The target is a bacterial DUF1311 domain-containing protein.

Target sequence: MVSRLALALAAGLVVHMSGIARSADDIGIPECDRFITSYETCVMTKVPATHRVTFTQQVATLRQTWRSLAENPQTRSQLQQICVTQGEQMRRGLEPFGCNF

Starting nanobody, numbered sequentially along the chain: QVQLVESGGALVQPGGSLRLSCAASGFTGSTIMMSWYRQAPGKEREWVAAIIPVFNSPSYEDSVKGRFTISRDDARNTVYLQMNSLKPEDTAVYYCARVVRRSGRTYLYWGQGTQVTVSS

The two are predicted to dock like this:
Amino acid sequence: MVSRLALALAAGLVVHMSGIARSADDIGIPECDRFITSYETCVMTKVPATHRVTFTQQVATLRQTWRSLAENPQTRSQLQQICVTQGEQMRRGLEPFGCNF
Amino acid sequence: QVQLVESGGALVQPGGSLRLSCAASGFTGSTIMMSWYRQAPGKEREWVAAIIPVFNSPSYEDSVKGRFTISRDDARNTVYLQMNSLKPEDTAVYYCARVVRRSGRTYLYWGQGTQVTVSS
Repeated sequence: MVSRLALALAAGLVVHMSGIARSADDIGIPECDRFITSYETCVMTKVPATHRVTFTQQVATLRQTWRSLAENPQTRSQLQQICVTQGEQMRRGLEPFGCNF
Repeated sequence: QVQLVESGGALVQPGGSLRLSCAASGFTGSTIMMSWYRQAPGKEREWVAAIIPVFNSPSYEDSVKGRFTISRDDARNTVYLQMNSLKPEDTAVYYCARVVRRSGRTYLYWGQGTQVTVSS
């Protein structure tokens, strides 16, 4: 009885906090957010598991970098073009795995 | 005390070249982006070029692409803007800027500017 109540509360908190954390991780610029989603999806679906760590680390660093630029209005105004240009260069690294996005 | 100091601005003829330098000192934290902006008389300051050091990833505004090159020398804590095939439209005060993340916050720092004049 007690253990099942503890699991239910923990599961509810995890789901709620996961939803909030994912919203807080967005860049807030559609071109940037679409690129990150497409990149992560292709890594998980088309890159063999033995090669994934490098790409998942690169996109995590990219997300942190773009979020930092989004925090300042003056750098945010260029961020759409930066996301497109830098995203294209990073997408090319996934082309050998059949990623086309 | 953080400081960005631009140098290398001059009067040049159309088609000429200049190299601007921006020396940085006193910075702590992680440098997220190094950039150049310019402001022509009567216009708003506009972005020219940037480099994101963690990826060594340069980006350029369309009108300077192919003519300008941003680069850096980490040992000297200096960023450069090589400007080739200069046009009268490139006449402006050029500012370097640096975005730094420190203690969970993002800070934007500016230099004082260096004048570039392209005129016959």

All structures and outcomes described here come from structure prediction, and none has been measured in an experiment.

## Variant 1: Ile32→Phe

The mutation Ile32→Phe, in the binder's CDR1, greatly reduces predicted binding. Ile32 rests against Thr65 and Leu69, which lie one turn apart on a target helix. With phenylalanine, the binder can no longer be placed reliably on the target. A rigid aromatic ring may be too bulky for this spot.

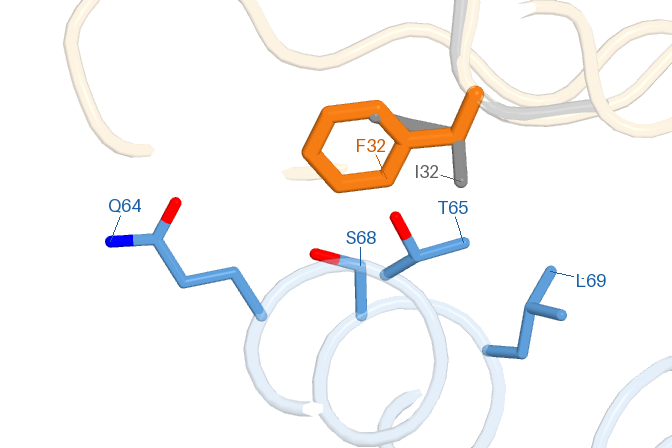
Ile32→Phe is overlaid on the earlier pose, with the old side chain in gray, the new one in orange, and target Gln64, Thr65, Ser68 and Leu69 in blue. Each close-up shows one of several predicted models, with close polar atoms joined by dashes; a bond that most other predictions lack is treated as absent in the text.

## Variant 2: Thr106→Leu

Thr106→Leu, in CDR3, makes a much poorer predicted binder. Threonine touches target Ser68 and forms a hydrogen bond with target Glu71. Leucine is larger and has no hydroxyl to offer these polar neighbours, which may be why no convincing complex emerges.

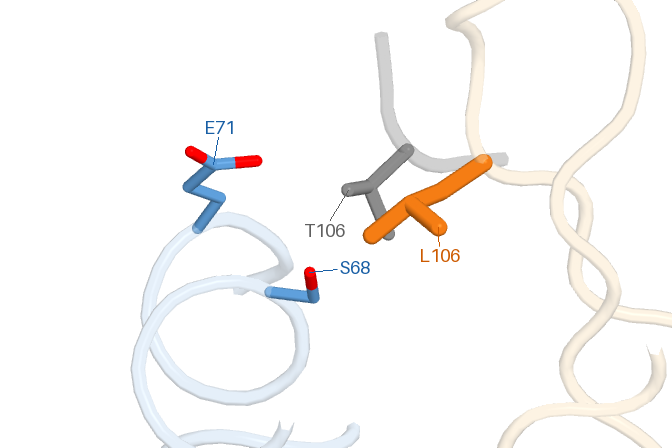
Thr106→Leu is shown beside target Ser68 and Glu71.

## Variant 3: Thr106→His

With Thr106→His at the same position, the modelled interaction gets weaker. Histidine lies against target Gln64 and Ser68, but the hydrogen bond to Glu71 is gone and the binder shifts.

Binder Met33 and Tyr37 gain contacts with target Thr65 and Thr75, respectively, and binder Trp47 gains a backbone hydrogen bond to target Gln78. Meanwhile, binder Ile32, Ile52 and Val54 separate from target Leu69, Thr65 and Thr61. Histidine costs less than leucine, suggesting that polarity helps at position 106 but that small size matters too.

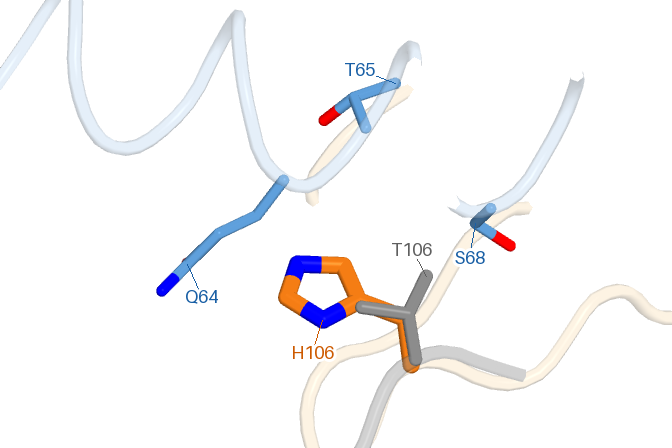
Thr106→His appears with target Gln64, Thr65 and Ser68, with the old binder overlaid on the new pose.

## Variant 4: Ile32→Thr

Back in CDR1, Ile32→Thr reduces predicted binding. Threonine keeps isoleucine's branch at the β-carbon but offers less nonpolar surface to target Thr65 and Leu69, and the binder's placement becomes uncertain. Together with the phenylalanine result, this suggests a preference for a medium-sized aliphatic side chain.

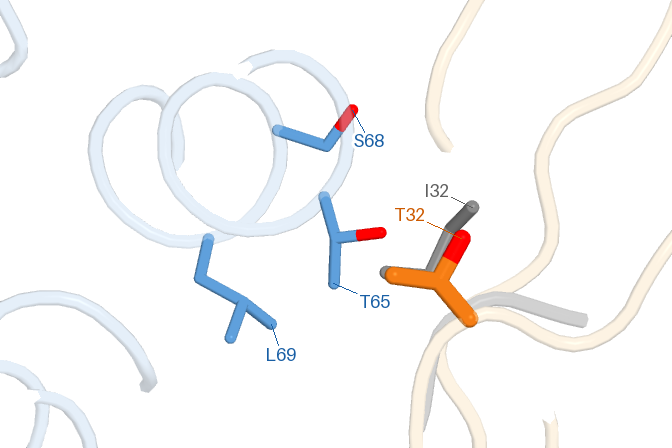
Ile32→Thr is shown with target Thr65, Ser68 and Leu69.

## Variant 5: Met33→Arg

The modelled interaction gets far weaker with Met33→Arg, also in CDR1. Methionine reaches target Leu69 and Ile82, two hydrophobic helix residues, whereas the arginine variant has no dependable pose. The likely problem is the cost of burying a charge against nonpolar side chains.

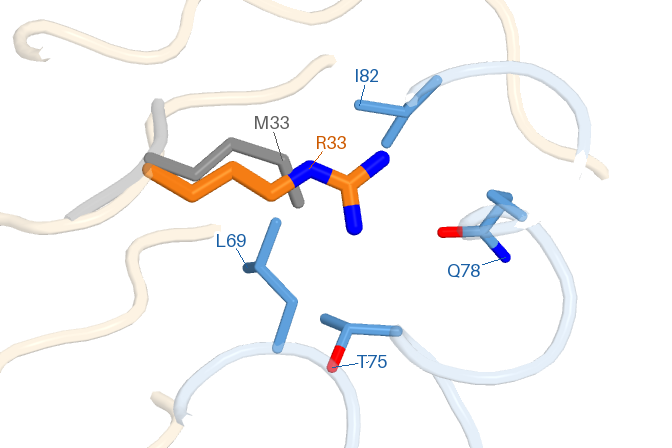
Met33→Arg is overlaid on the earlier pose among target Leu69, Thr75, Gln78 and Ile82.

## Variant 6: Phe55→His

In CDR2, Phe55→His sharply reduces predicted binding. The phenyl ring sits against target Thr61 and Leu62, and with histidine the binding mode is unresolved. Histidine is also aromatic, but smaller and more polar, so a flat ring alone does not seem to be enough.

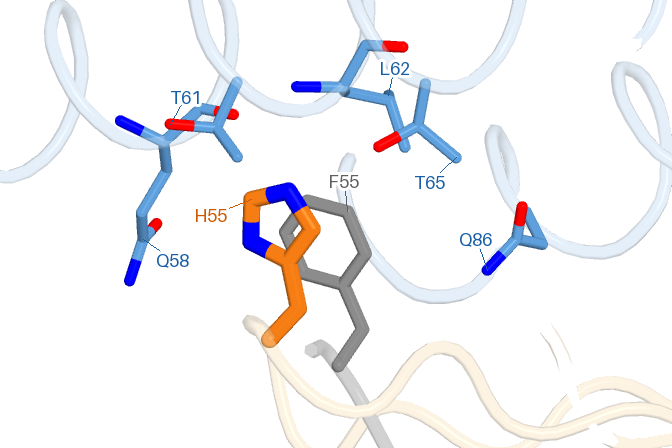
Phe55→His is shown with target Gln58, Thr61, Leu62, Thr65 and Gln86.

## Variant 7: Arg105→Tyr

Arg105→Tyr, in CDR3, leaves predicted binding essentially unchanged. Neither residue makes a lasting contact with the target, which probably explains why exchanging a charge for a ring matters so little. The mutation is not kept.

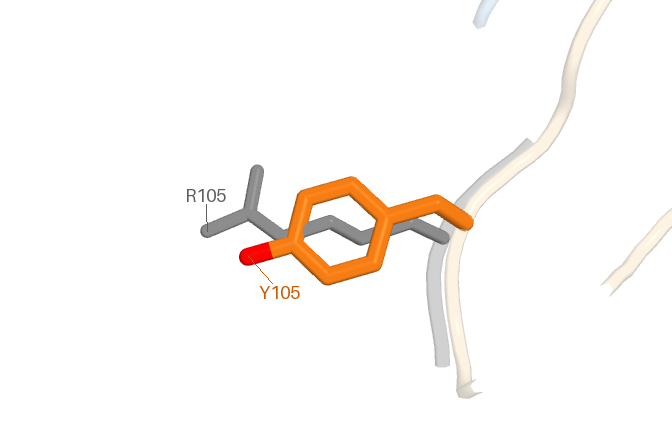
Arg105→Tyr is shown with no target residue near enough to draw.

## Variant 8: Ser57→Arg

The CDR2 variant Ser57→Arg is a far poorer predicted binder. Serine fits against target Gln86 and hydrogen-bonds to target Gln89, while arginine leaves the complex poorly defined. Arginine can donate hydrogen bonds too, but it is probably too long for so close an approach.

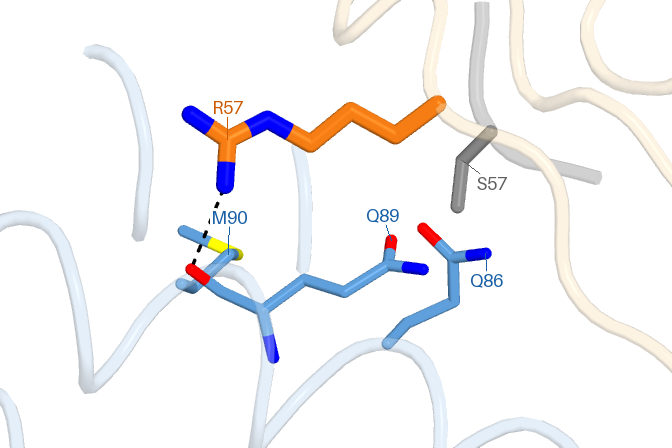
Ser57→Arg appears beside target Gln86, Gln89 and Met90.

## Variant 9: Leu108→Val

Predicted binding stays about the same with Leu108→Val in CDR3. Leucine touches Asn72, Gln74 and Thr75 in a target loop. The shorter valine keeps the last two, while binder Thr106 gains a backbone hydrogen bond to Asn72. The loss and gain may offset each other, and the mutation is not carried forward.

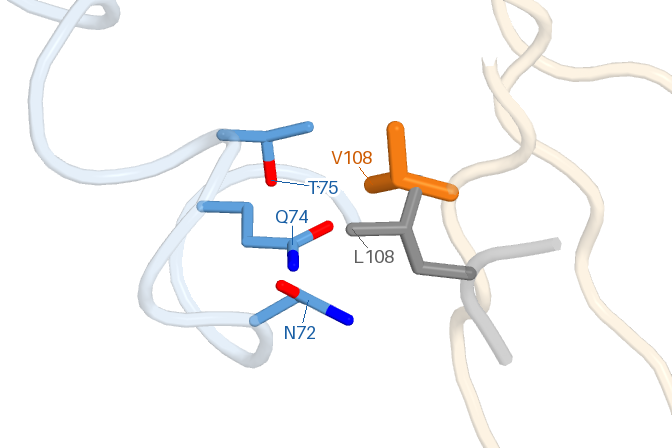
Leu108→Val is shown with target Asn72, Gln74 and Thr75.

## Variant 10: Phe55→Thr

Phe55→Thr makes the modelled interaction much weaker. A short polar side chain replaces the CDR2 ring that meets target Thr61 and Leu62, and no reliable arrangement of the two proteins results. Either the smaller size or the added polarity could be responsible.

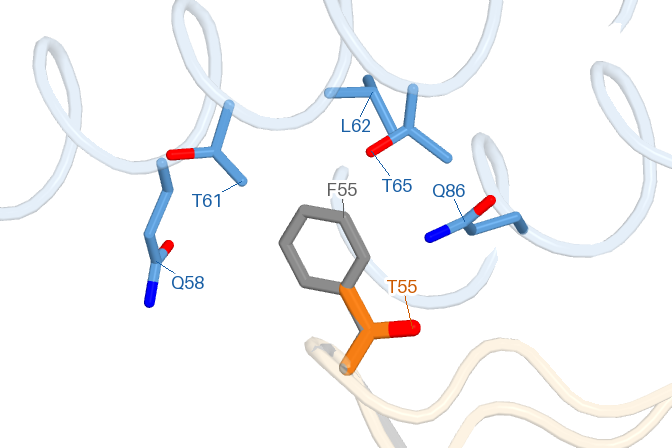
Phe55→Thr is overlaid on the earlier pose near target Gln58, Thr61, Leu62, Thr65 and Gln86.

## Variant 11: Phe55→Val

With Phe55→Val, predicted binding is again greatly reduced. Valine is nonpolar, yet it too leaves the binder without a clear placement, perhaps because it cannot cover target Thr61 and Leu62 as the ring does. The histidine, threonine and valine results together suggest that position 55 needs both bulk and hydrophobicity.

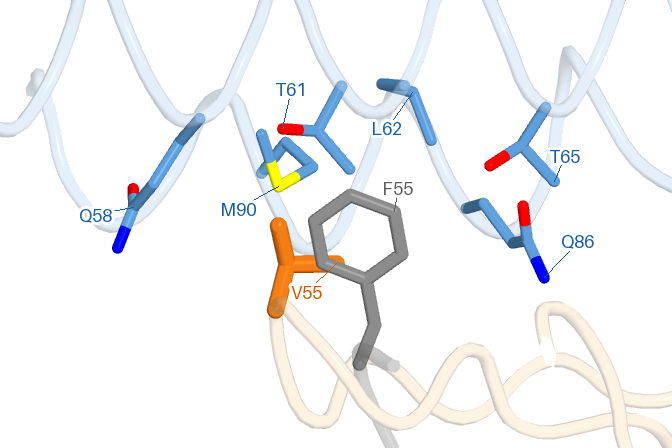
Phe55→Val appears with target Gln58, Thr61, Leu62, Thr65, Gln86 and Met90.

## Variant 12: Val54→Ala

Val54→Ala, one residue earlier in CDR2, improves predicted binding. Valine rests on target Thr61, whereas alanine only grazes it. Elsewhere, binder Asp62 gains a hydrogen bond to target Gln81. Removing valine's branches may let the binder settle more comfortably, though the local contacts do not establish this. This variant replaces the starting nanobody as the best design so far.

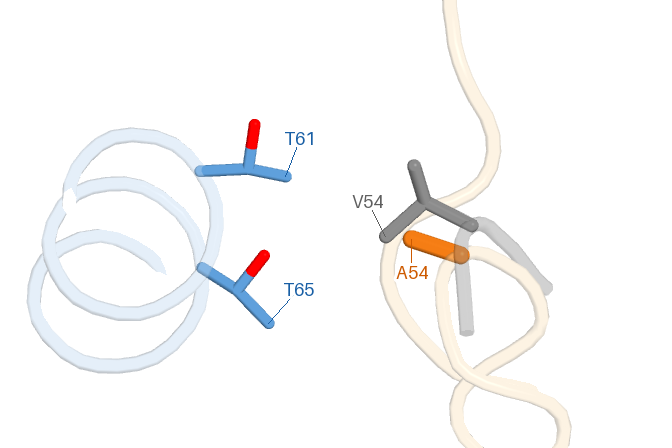
Val54→Ala is shown beside target Thr61 and Thr65.

## Variant 13: Ile52→Ser

Added to the Ala54 design, Ile52→Ser in CDR2 gives a much poorer predicted binder. Isoleucine leans on target Thr65, and with serine the pose becomes doubtful. A small polar residue probably leaves that part of the helix uncovered.

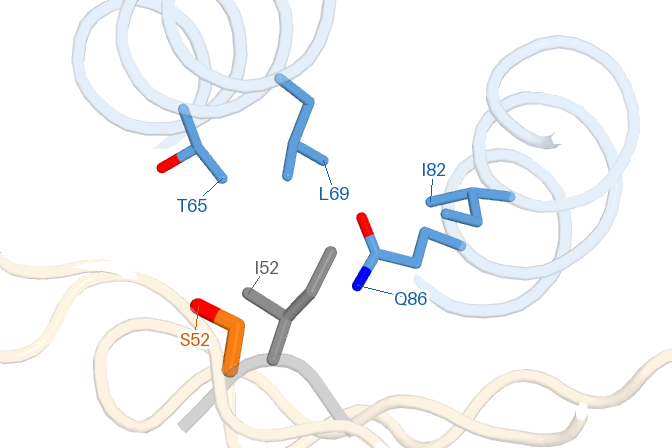
Ile52→Ser is shown with target Thr65, Leu69, Ile82 and Gln86.

## Variant 14: Leu108→Thr

Added to the Ala54 design, Leu108→Thr in CDR3 makes the modelled interaction stronger. Leucine here simply touches target Asn72 and Gln74. Threonine keeps the Gln74 contact and forms a hydrogen bond with Asn72, as binder Thr106 now does too. In exchange, binder Ile32 and Val99 lose their respective contacts with target Thr65 and Leu69, and the bond from binder Asp62 to target Gln81 disappears.

Valine has nearly the same shape and made no clear difference, so the hydroxyl is the likely source of the gain, although valine was tried before Ala54 was present. Val54→Ala/Leu108→Thr becomes the best design so far.

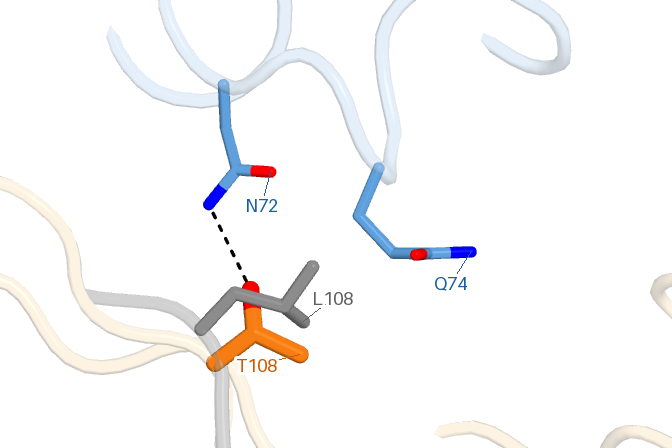
Leu108→Thr appears beside target Asn72 and Gln74.

## Variant 15: Pro58→Asn

Pro58→Asn, in CDR2, greatly reduces predicted binding relative to the best design so far. Both residues make a backbone hydrogen bond to target Gln89. Further away, binder Trp47 gains contact with target Ile82, binder Ile32 leaves target Ser68, and binder Thr106 loses its hydrogen bond to target Asn72. These changes do not readily explain so large a drop. Proline restricts the backbone and may help hold the loop in shape.

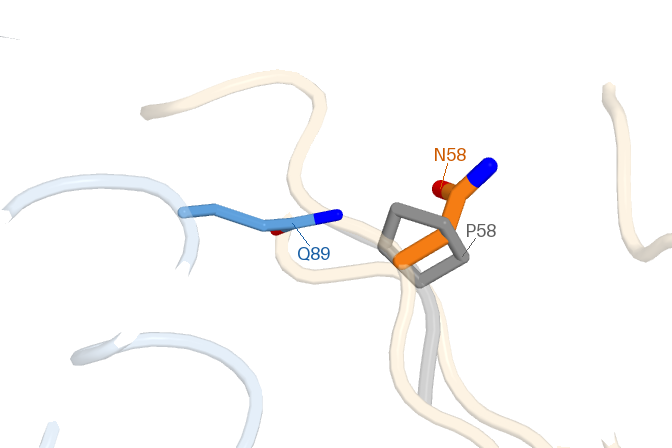
Pro58→Asn is shown with target Gln89.

## Variant 16: Tyr107→Phe

The modelled interaction is about as strong after Tyr107→Phe in CDR3. Either residue only brushes target Asn72, so the tyrosine hydroxyl appears to contribute little. Tyr107 stays.

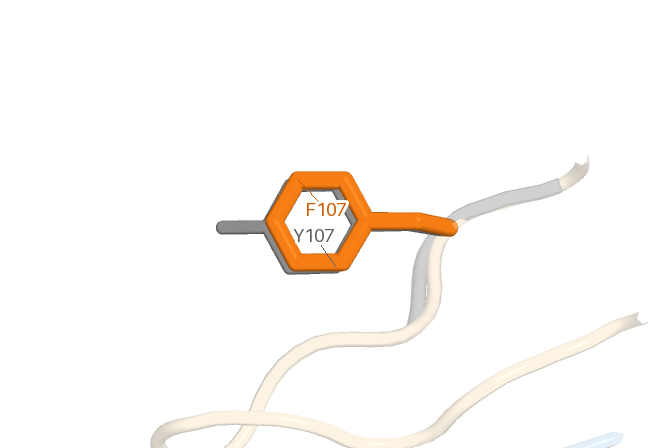
Tyr107→Phe is shown without target residues, as none is close enough to draw.

## Variant 17: Val99→Ala

Val99→Ala, also in CDR3, yields a comparable predicted binder. Valine makes only glancing contact with target Asn72 and Thr75, as alanine does with Leu69 and Thr75. Binder Arg101 trades its hydrogen bond to target Ser68 for simple contact. Binder Thr106 gives up its bond to target Asn72, bonds to the backbone of Ser68 and touches Glu71. These exchanges seem to balance, and Val99 is retained.

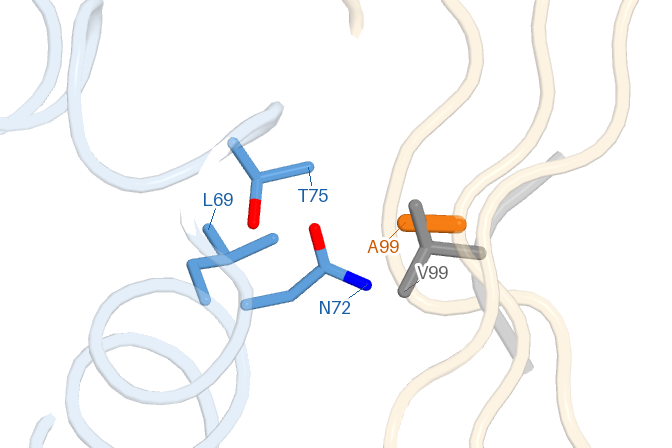
Val99→Ala appears with target Leu69, Asn72 and Thr75.

## Variant 18: Ile52→His

Predicted binding falls steeply with Ile52→His in CDR2. Isoleucine lies against target Thr65, while the histidine variant has no well-defined position on the target. Since both a small and a larger polar replacement fare badly, this site probably depends on isoleucine's nonpolar surface and shape.

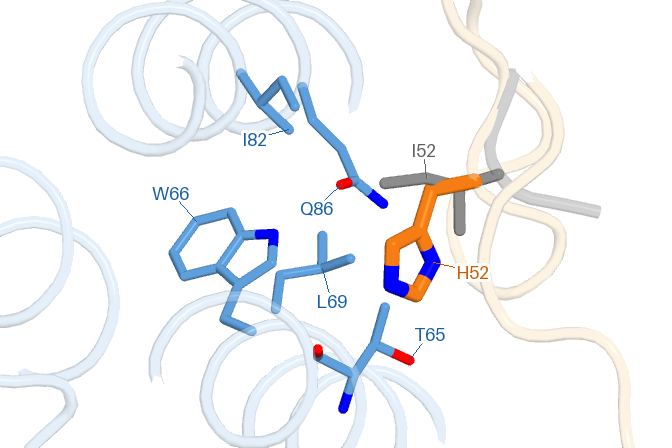
Ile52→His is overlaid on the earlier pose near target Thr65, Trp66, Leu69, Ile82 and Gln86.

## Variant 19: Ala54→Leu

Ala54→Leu, in CDR2, leaves predicted binding about where it was. Alanine skims target Thr61, and leucine makes similarly faint contact with Thr61 and Thr65. Because the larger residue is tolerated, small size alone is unlikely to explain alanine's advantage over valine. Valine's β-branch, which both alanine and leucine lack, may be the drawback. Ala54 is kept.

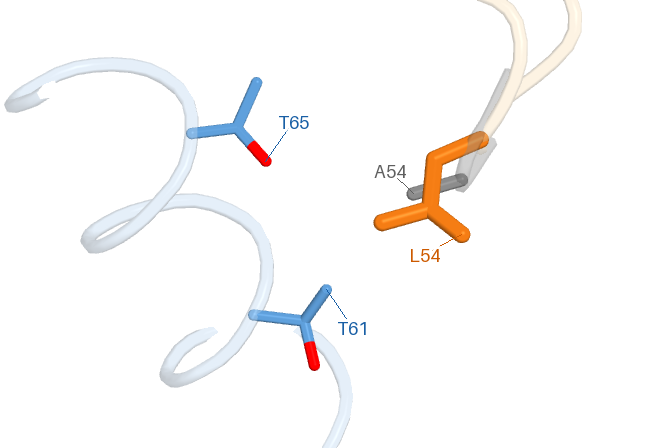
Ala54→Leu is shown beside target Thr61 and Thr65.

## The resulting design

The best design overall carries Val54→Ala/Leu108→Thr: QVQLVESGGALVQPGGSLRLSCAASGFTGSTIMMSWYRQAPGKEREWVAAIIPAFNSPSYEDSVKGRFTISRDDARNTVYLQMNSLKPEDTAVYYCARVVRRSGRTYTYWGQGTQVTVSS

It is a far better predicted binder than the starting nanobody, and its interface is modelled with moderate confidence.

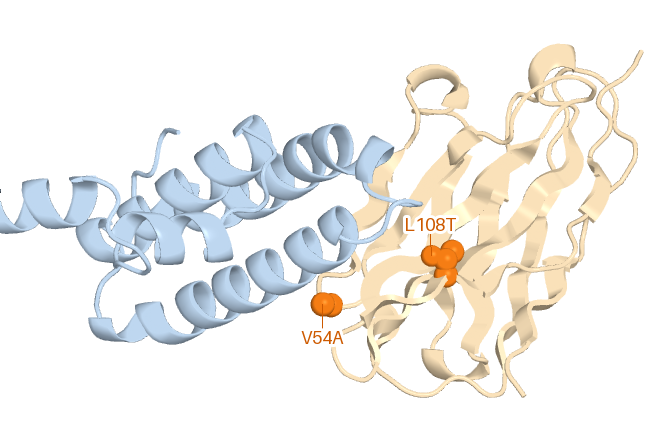
The whole final complex is shown with the target in pale blue, the binder in pale orange, and the side chains from Val54→Ala/Leu108→Thr as orange spheres.

## What this target wants from a binder

Against the target's helices, the predictions favor well-fitted hydrophobic side chains. In the final design, binder Ile32 meets target Ser68 and Leu69, binder Met33 meets Leu69, Thr75 and Ile82, and binder Ile52 meets Thr65. The large ring of binder Phe55 spans target Gln58, Thr61, Leu62 and Met90.

Around this core, the predictions favor small hydroxyl-bearing residues: binder Ser57 for target Gln89, and binder Thr106 and Thr108 for target Asn72. Proline is preferred to asparagine at binder position 58. The binder's framework also takes part, with Tyr37, Trp47, Tyr60 and Trp110 engaging target Gln74, Gln78 and Gln81, although no variant tests those positions.

Binder positions 99, 105 and 107 tolerate the mutations tried, and position 54 accepts alanine or leucine. The predictions argue against polar or charged replacements at 32, 33, 52 and 55, an aromatic ring at 32, valine at 54, a smaller side chain at 55, and bulky residues at 57 or 106.